# Mutating a minibinder against biotin--[acetyl-CoA-carboxylase] ligase

The target was biotin--[acetyl-CoA-carboxylase] ligase from the PVC group.

Target sequence: MEFRFHRKETTASTNADAREGRPGDVFVAEFQTAGRGRLDHEWHAARGENLTFSVVLDAADMSPAEVATFPLVVGLAVTRAVGALLGSSFQVAVKWPNDVLVGGRKICGILCERNGDAVIAGVGLNVNQTDFPSEIAARATSLRLIAGSPFDRDGVLNGIIAEIGDMHSRWLRGGFAALRGAFAAVDCLKGREVAVLATDGDAAPIKGLCGGVQEDGSLLVGETRVYAGEAHVSEIGLTP

Starting binder sequence: MRKIEIGLKKLRKLDKSPPPEELIRASIRWILKKYKFDKEDMLELQRVSANFLSPEMKEILKEVIEEVIKNE

Backbone model:
């Protein structure tokens, strides 16, 4: 698949720009004035140091239930690209439903939305940023912080887009079910004691031993399949 | 007969690992609209799928078809 890159210094959000695009378009910005993560959480990125982009991909034959799995597909693609950059000594994982972690710290956030016959994948990746706001500094990282030296952001972008294109093609052929095996290798919650906090804030957390991400994109926590929420590993679980 | 085959394939996939009922219903409505099922197509899909779906999925399909037909 051939990609077309559209670059801006500032935009409201790259997902909003992408609503005007067609499959293969990639919208890249240095800064978003209205950047959002999942559940309307704000995305925080310093100008010129990171990657903020949205890619438009074909989903014409994918149902709502199938499209609901796509953030995990993008997460898998990002883990492959980041893993290739950092090498095998670093644990690169997906935290259901839409975060990429290295060494337990968030390096990437993903926000997907359907637009007609297309799906838009919004990606924020911490590349060269070393200073994070105090409220997130303990749980955030960047490629530069991990590797000790800066990265060429265009090279990183091209690598991620290539992996997204490959995983998207596989997803079109066999859905998330076809990718679940590869996903299990990067699923940071599988086998761990987890708590999932409800998005409405009033419901009690769902707790239990995590069975991992299922074919429909849900997280199995104990006997419960959870389709939305914020997952946290229980610190009570000790090493063997 | 191609749209019936596509519809059945997608219904069986939903039934294999059912998401929440609201997402099932949204997916069925999407199938019917995307592949331009008319009334005869919807009734044929219901008939052809009867031996391939769980009782729960058959009931949801029936209800969605009835809603779509009523709103036309």
């Amino acid at each position: 698949m051939e990609f077309r890159f559209h670059r801006k210094e500032t935009t409201a959000s790259t997902n909003a720009d992408a609503r005007e695009g067609r499959p293969g378009d990639v919208f890249v910005a240095e800064f978003q004035t209205a950047g959002r993560g999942r559940l309307d959480h704000e995305w925080h990125a310093a100008r010129g140091e990171n990657l903020t982009f949205s890619v438009v991909l074909d989903a014409a034959d994918m149902s709502p239930a199938e499209v609901a799995t796509f953030p995990l597909v993008v997460g898998l693609a990002v883990t492959r690209a980041v893993g290739a950059l950092l090498g095998s000594s670093f644990q690169v994982a997906v935290k259901w439903p839409n975060d990429v972690l290295v060494g337990g710290r968030k390096i990437c956030g993903i926000l997907c939305e359907r637009n007609g016959d297309a799906v838009i994948a919004g990606v924020g990746l911490n590349v060269n940023q070393t200073d994070f706001p105090s409220e997130i500094a303990a749980r955030a990282t960047s490629l530069r912080l991990i590797a000790g030296s800066p990265f060429d952001r265009d090279g990183v972008l091209n690598g991620i887009i290539a992996e997204i294109g490959d995983m998207h093609s596989r997803w079109l052929r066999g859905g998330f079910a076809a990718l679940r095996g590869a996903f299990a290798a990067v699923d940071c919650l599988k086998g761990r004691e987890v708590a999932v906090l409800a998005t409405d804030g009033d419901a009690a957390p769902i707790k239990g031993l995590c069975g991992g991400v299922q074919e429909d994109g849900s997280l199995l926590v104990g006997e419960t399949r959870v389709y939305a929420g914020e997952a946290h590993v229980s610190e009570i679980g000790l090493t063997p | 007969m191609r749209k019936i085959e596509i519809g059945l394939k997608k219904l069986r996939k939903l039934d294999k690992s059912p998401p929440p009922e609201e997402l099932i219903r949204a997916s069925i409505r999407w199938i019917l609209k995307k592949y331009k099922f008319d009334k005869e197509d919807m009734l044929e899909l219901q008939r052809v799928s009867a031996n391939f779906l769980s009782p729960e999925m058959k009931e949801i399909l029936k209800e969605v078809i009835e809603e779509v037909i009523k709103n036309e």

Nothing here was measured: all structures and outcomes were computed predictions.

## Round 1: K34F

All told, the K34F variant was predicted to bind far more weakly than the starting design. Binder K34, in helix 2, had hydrogen-bonded to the backbone of target A60 and formed a salt bridge with target D117. Phenylalanine can do neither, which may explain why the variant had no reliable placement.

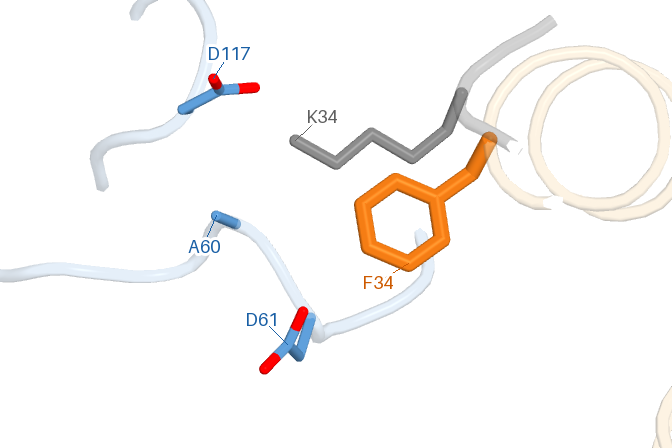
K34F beside target A60, D61 and D117, with the old side chain gray, the new one orange and target residues blue. These views use one predicted model apiece and draw its polar contacts as dashes; some don't hold up in repeat predictions, and the text doesn't count them.

## Round 2: L23F/A26G

Our calculations indicated that L23F/A26G strongly disfavored complex formation. In binder helix 2, L23 had rested against target P64 and A65, while A26 only grazed P64. The variant could not be placed with confidence. Either the bulkier ring or a helix-loosening glycine could have been responsible.

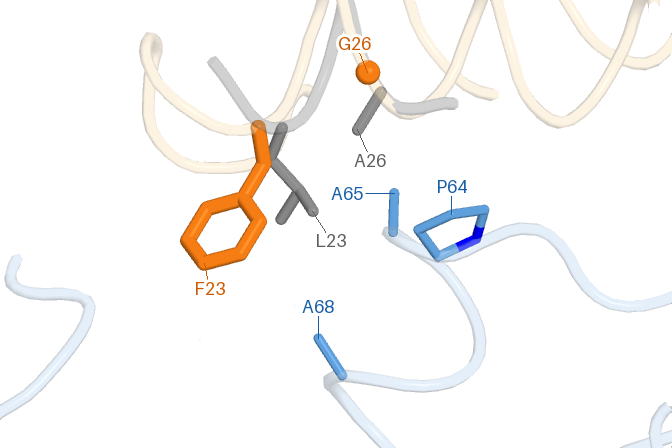
L23F/A26G laid onto the earlier pose, with target P64, A65 and A68.

## Round 3: L23F

Against the working design, still the starting sequence, L23F was predicted to make a much poorer binder. The pose again became uncertain, so the glycine was not needed for the damage. The surface at target P64 and A65 probably accommodated leucine better than a rigid aromatic ring.

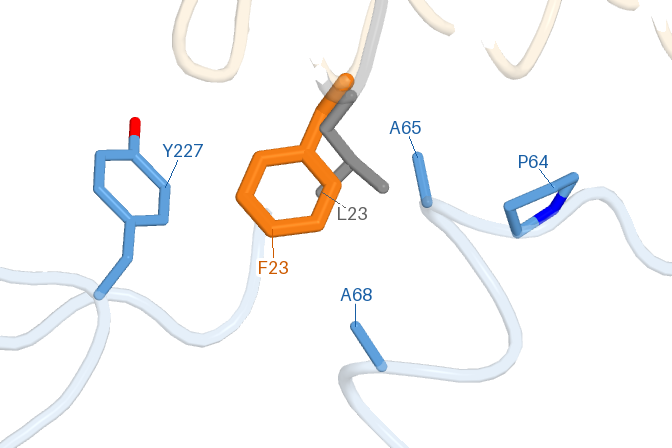
L23F with target P64, A65, A68 and Y227.

## Round 4: S17D

Per the model, binding moved downward after S17D. Binder loop residue S17 had hydrogen-bonded to target R225. Aspartate made a salt bridge there, but also brought its negative charge close to target E215 and D216. Repulsion from these neighbors plausibly outweighed the new pairing.

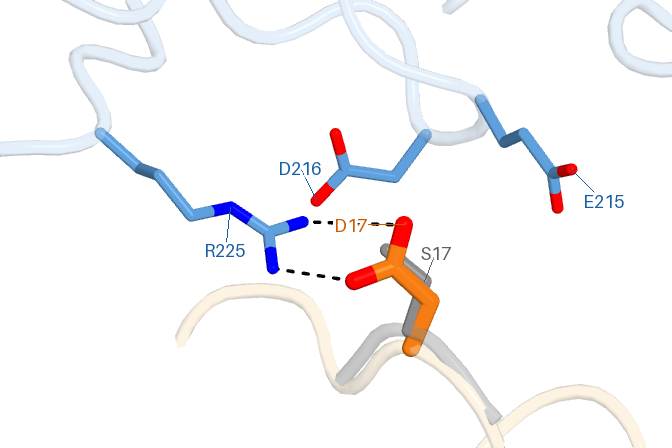
S17D with target E215, D216 and R225.

## Round 5: S27A/W30Y

The predicted change in binding for S27A/W30Y was a large decrease. In binder helix 2, S27 had hydrogen-bonded to the backbone of target A65, and W30 had lain across target D61 through P64. Removing the serine hydroxyl and shrinking the ring left no dependable pose, though their effects could not be separated.

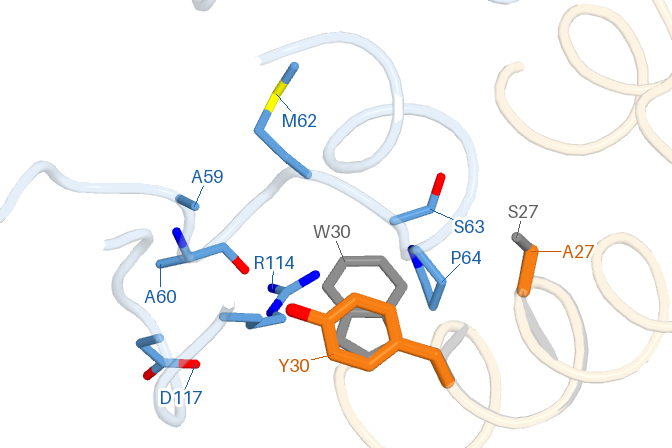
S27A/W30Y laid onto the earlier pose, with target A60, M62, S63, P64 and neighbors.

## Round 6: L23I

Overall, the L23I variant was expected to bind more weakly than the working design. Its placement was uncertain, although isoleucine matches leucine in size and hydrophobicity. Isoleucine branches closer to the backbone, suggesting that the fit against target P64 and A65 depended on shape.

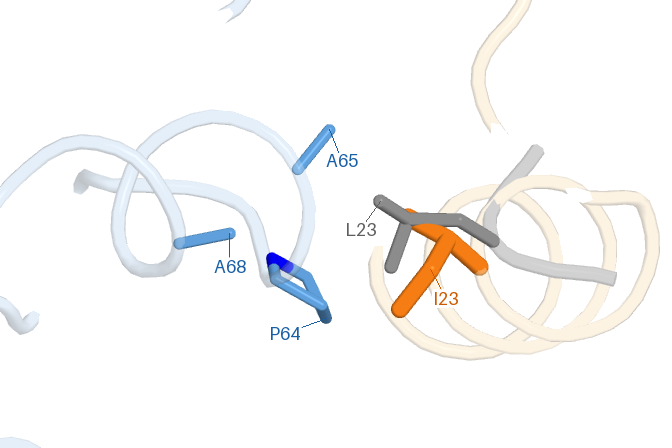
L23I with target P64, A65 and A68.

## Round 7: K34R

The calculations indicated that K34R favored complex formation. Binder R34 kept the hydrogen bond to the backbone of target A60, while the salt bridge switched from target D117 to D61. Unlike phenylalanine, arginine is a positively charged hydrogen-bond donor, and its broad tip may have served the two adjacent residues well. This variant became the working design.

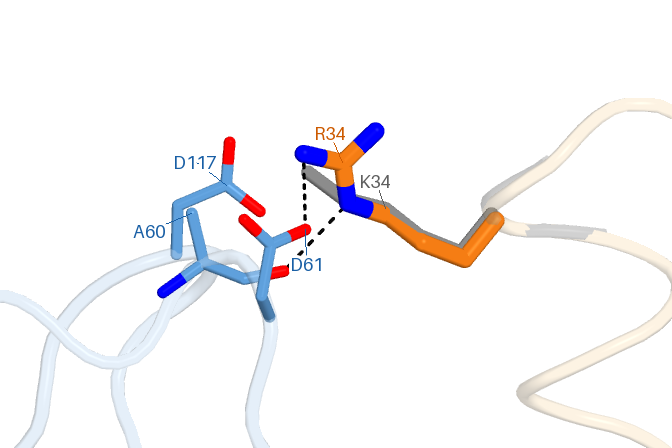
K34R with target A60, D61 and D117.

## Round 8: L14M/P20V

Against the working design, L14M/P20V was predicted to give a better binder. In binder helix 1, L14 had hardly reached target A65, whereas the longer, flexible methionine settled against it. In the binder loop, valine preserved proline's contact with target Y227. Binder K13 lost its packing against target E66. Closer contact at A65 may have helped, but neither mutation was tested alone. Both were carried forward.

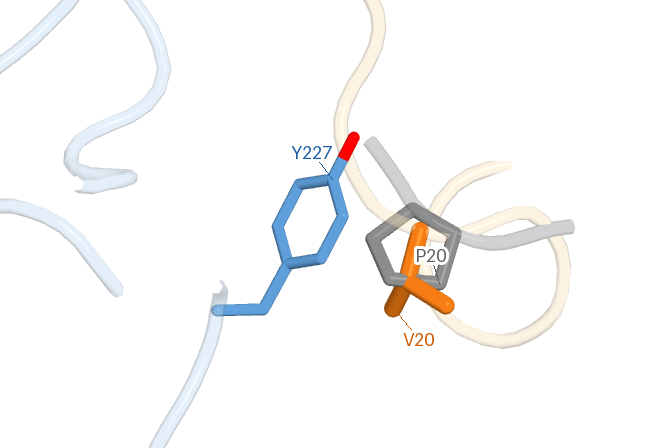
P20V with target Y227.

## Round 9: D38S

Modelled binding moved neither clearly up nor down after D38S. Neither aspartate nor serine made a lasting target contact from this binder loop position, consistent with the neutral result. The working design retained D38.

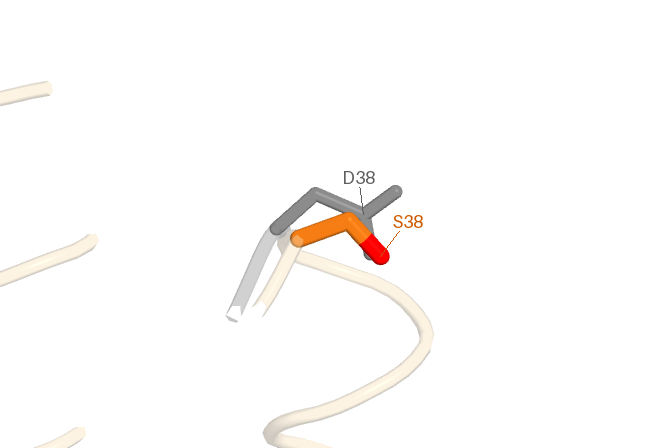
D38S, with no target residue close enough to draw.

## Round 10: N51E/F52N

For N51E/F52N, the computed change in binding was an increase. The pair added a negative charge and removed an aromatic ring in a binder loop. Neither position steadily touched the target before or after, so the contacts did not explain the gain. Both mutations joined the working design.

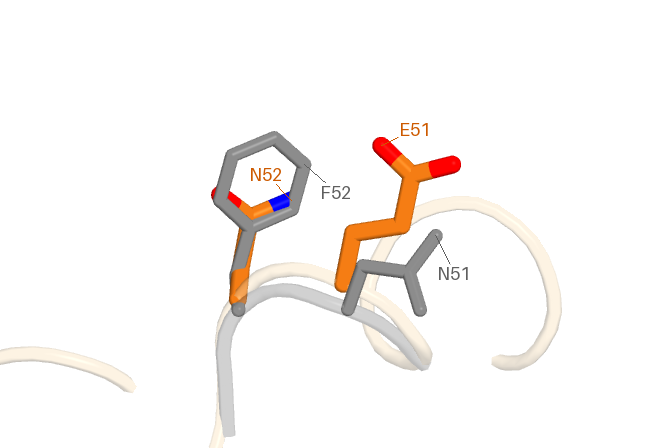
N51E/F52N, with no target residue near enough to show.

## Round 11: S17Y

All told, the S17Y variant was predicted to bind more weakly. In the working design, binder S17 lay against target E215 and hydrogen-bonded to target R225 and to both the backbone and side chain of D216. Tyrosine kept only the E215 contact, and binder P19 lost its contact with target D216. The ring probably held its hydroxyl too far out to replace serine's.

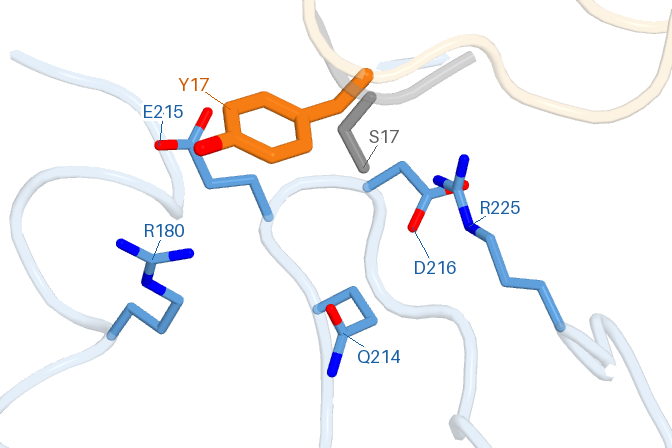
S17Y with target R180, Q214, E215, D216 and R225.

## Round 12: K10E

Our calculations indicated that K10E strongly disfavored association. Binder K10, in helix 1, had hydrogen-bonded to the backbone of target D61 and paired with target E66. Glutamate made no stable contact, probably because this acidic patch repelled it.

The effects spread. Binder A26 gained contact with target P64, but binder K16 stopped packing against target E215. Hydrogen bonds from binder S17 to the target D216 backbone and from binder Y35 to target D61 also disappeared.

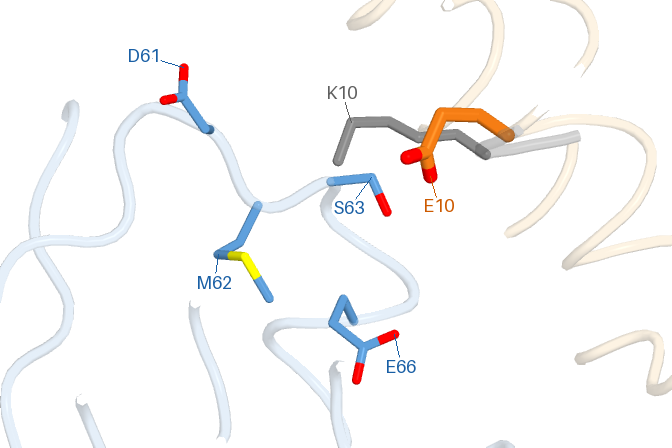
K10E with target D61, M62, S63 and E66.

## Round 13: S17L

Compared with the working design, S17L was predicted to leave a far poorer binder. Leucine held no consistent target contact, and the binder shifted. Its K10 lost target D61 and E66, and its M14 left target A65. Serine's hydrogen bonds, which a nonpolar side chain cannot make, apparently helped position helix 1 as well as the loop.

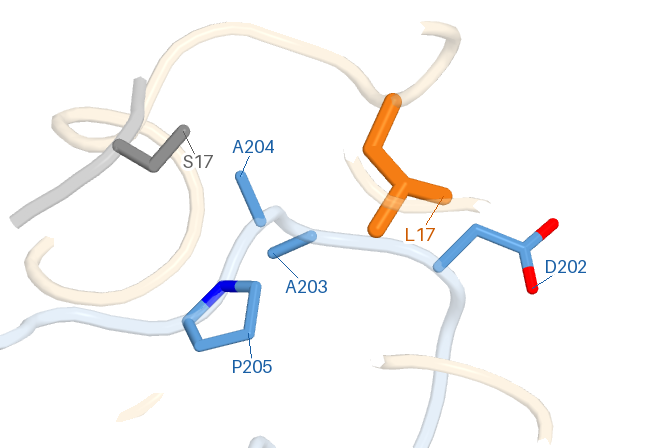
S17L with the old binder laid onto the new pose, beside target D202, A203, A204 and P205.

## Round 14: P19F

Per the model, binding fell sharply after P19F. Binder loop residue P19 had leaned on target D216, and the variant had no trustworthy pose. Proline restricts the backbone, so replacing it may have loosened the loop, while the large ring may also have been hard to accommodate.

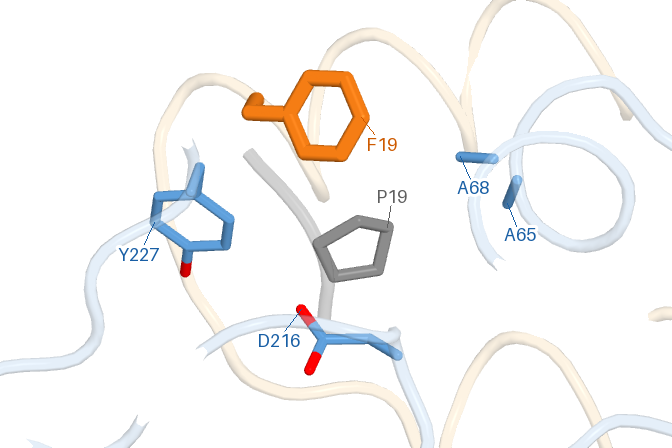
P19F laid onto the earlier pose, with target A65, A68, D216 and Y227.

## Round 15: P19A/L23Y

The predicted effect of P19A/L23Y was a large decrease in binding. Binder P19 had touched target D216, and binder L23 target P64 and A65, but the variant's position was unresolved. The result echoed the earlier losses on replacing this proline or putting a ring at position 23, without isolating either cause.

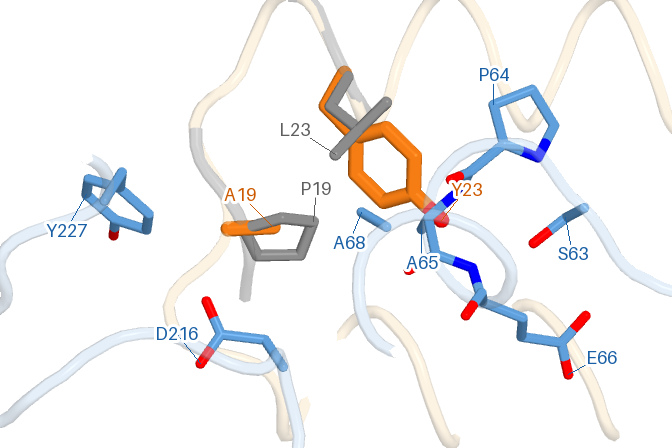
P19A/L23Y laid onto the earlier pose, with target P64, A65, D216, Y227 and neighbors.

## Round 16: S17D/L23E

Overall, the S17D/L23E variant was expected to bind far more weakly. The binder adopted a different pose, in which its D17 had no regular partner and its E23 formed salt bridges with target R170 and R173 and touched A178. The two acids probably suited the original site poorly, one facing like charges and the other a nonpolar surface. New salt bridges elsewhere did not compensate.

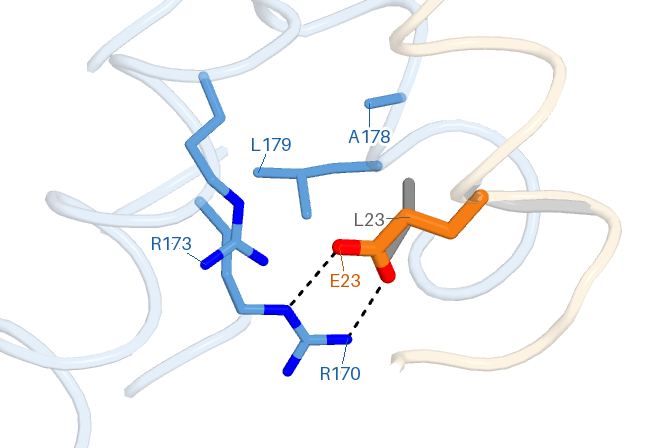
L23E with the old binder laid onto the new pose, beside target R170, R173, A178 and L179.

## Round 17: K16R

The calculations indicated that K16R favored complex formation. Binder K16, in helix 1, had both packed against target E215 and formed a salt bridge with it, and arginine kept only the bridge. Its guanidinium group may have paired better with the carboxylate, though no added contact accounted for the gain. The mutation was kept.

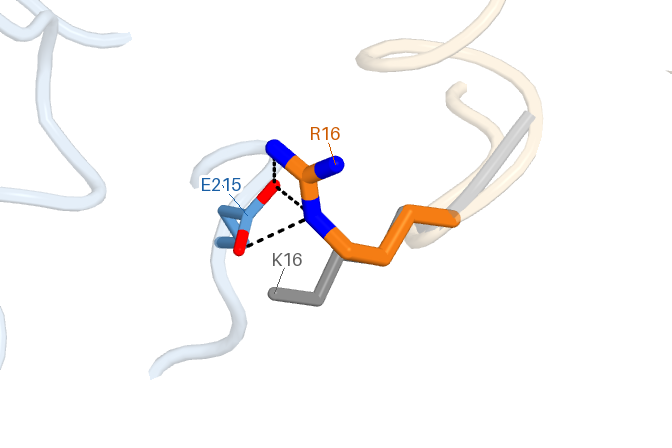
K16R with target E215.

## The resulting design: L14M/K16R/P20V/K34R/N51E/F52N

The best design carried L14M/K16R/P20V/K34R/N51E/F52N. It was predicted to bind far better than the start, and its interface was modelled with confidence.

Final sequence: MRKIEIGLKKLRKMDRSPPVEELIRASIRWILKRYKFDKEDMLELQRVSAENLSPEMKEILKEVIEEVIKNE

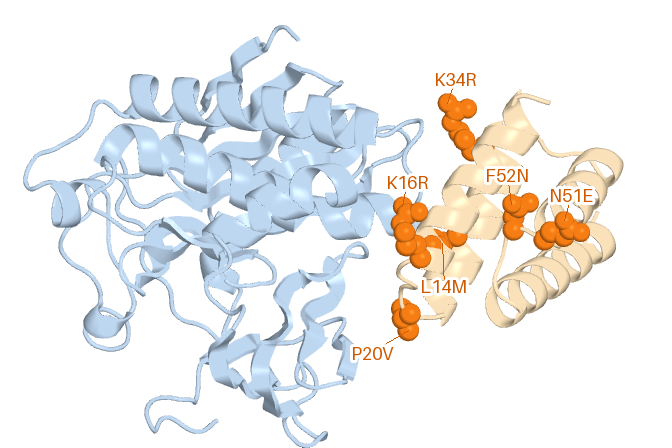
The whole final complex, with the target pale blue, the binder pale orange and side chains that differ from the start as orange spheres.

## What this target wants from a binder

The predictions favored positive side chains facing the target's acids: binder K10 and K13 at target E66, binder R16 at target E215, and binder R34 at target D61. Arginine outperformed lysine at both 16 and 34.

They also favored a close fit, with a small hydrogen-bonding serine at binder position 17 beside target D216 and R225, proline at 19, and leucine at 23 against target P64 and A65. Binder W30 covered target A60 through P64 and reached R114, while binder S27, Y35 and the P18 backbone supplied hydrogen bonds, though none of these was tested alone. Binder M14 and V20 offered nonpolar contacts with target A65 and Y227 and were tested only as a pair, as were binder E51 and N52, whose benefit remained unexplained.

The predictions argued against an acid at binder position 10, an acidic or bulky residue at 17, phenylalanine at 19, 23 or 34, and even the conservative swap to isoleucine at 23.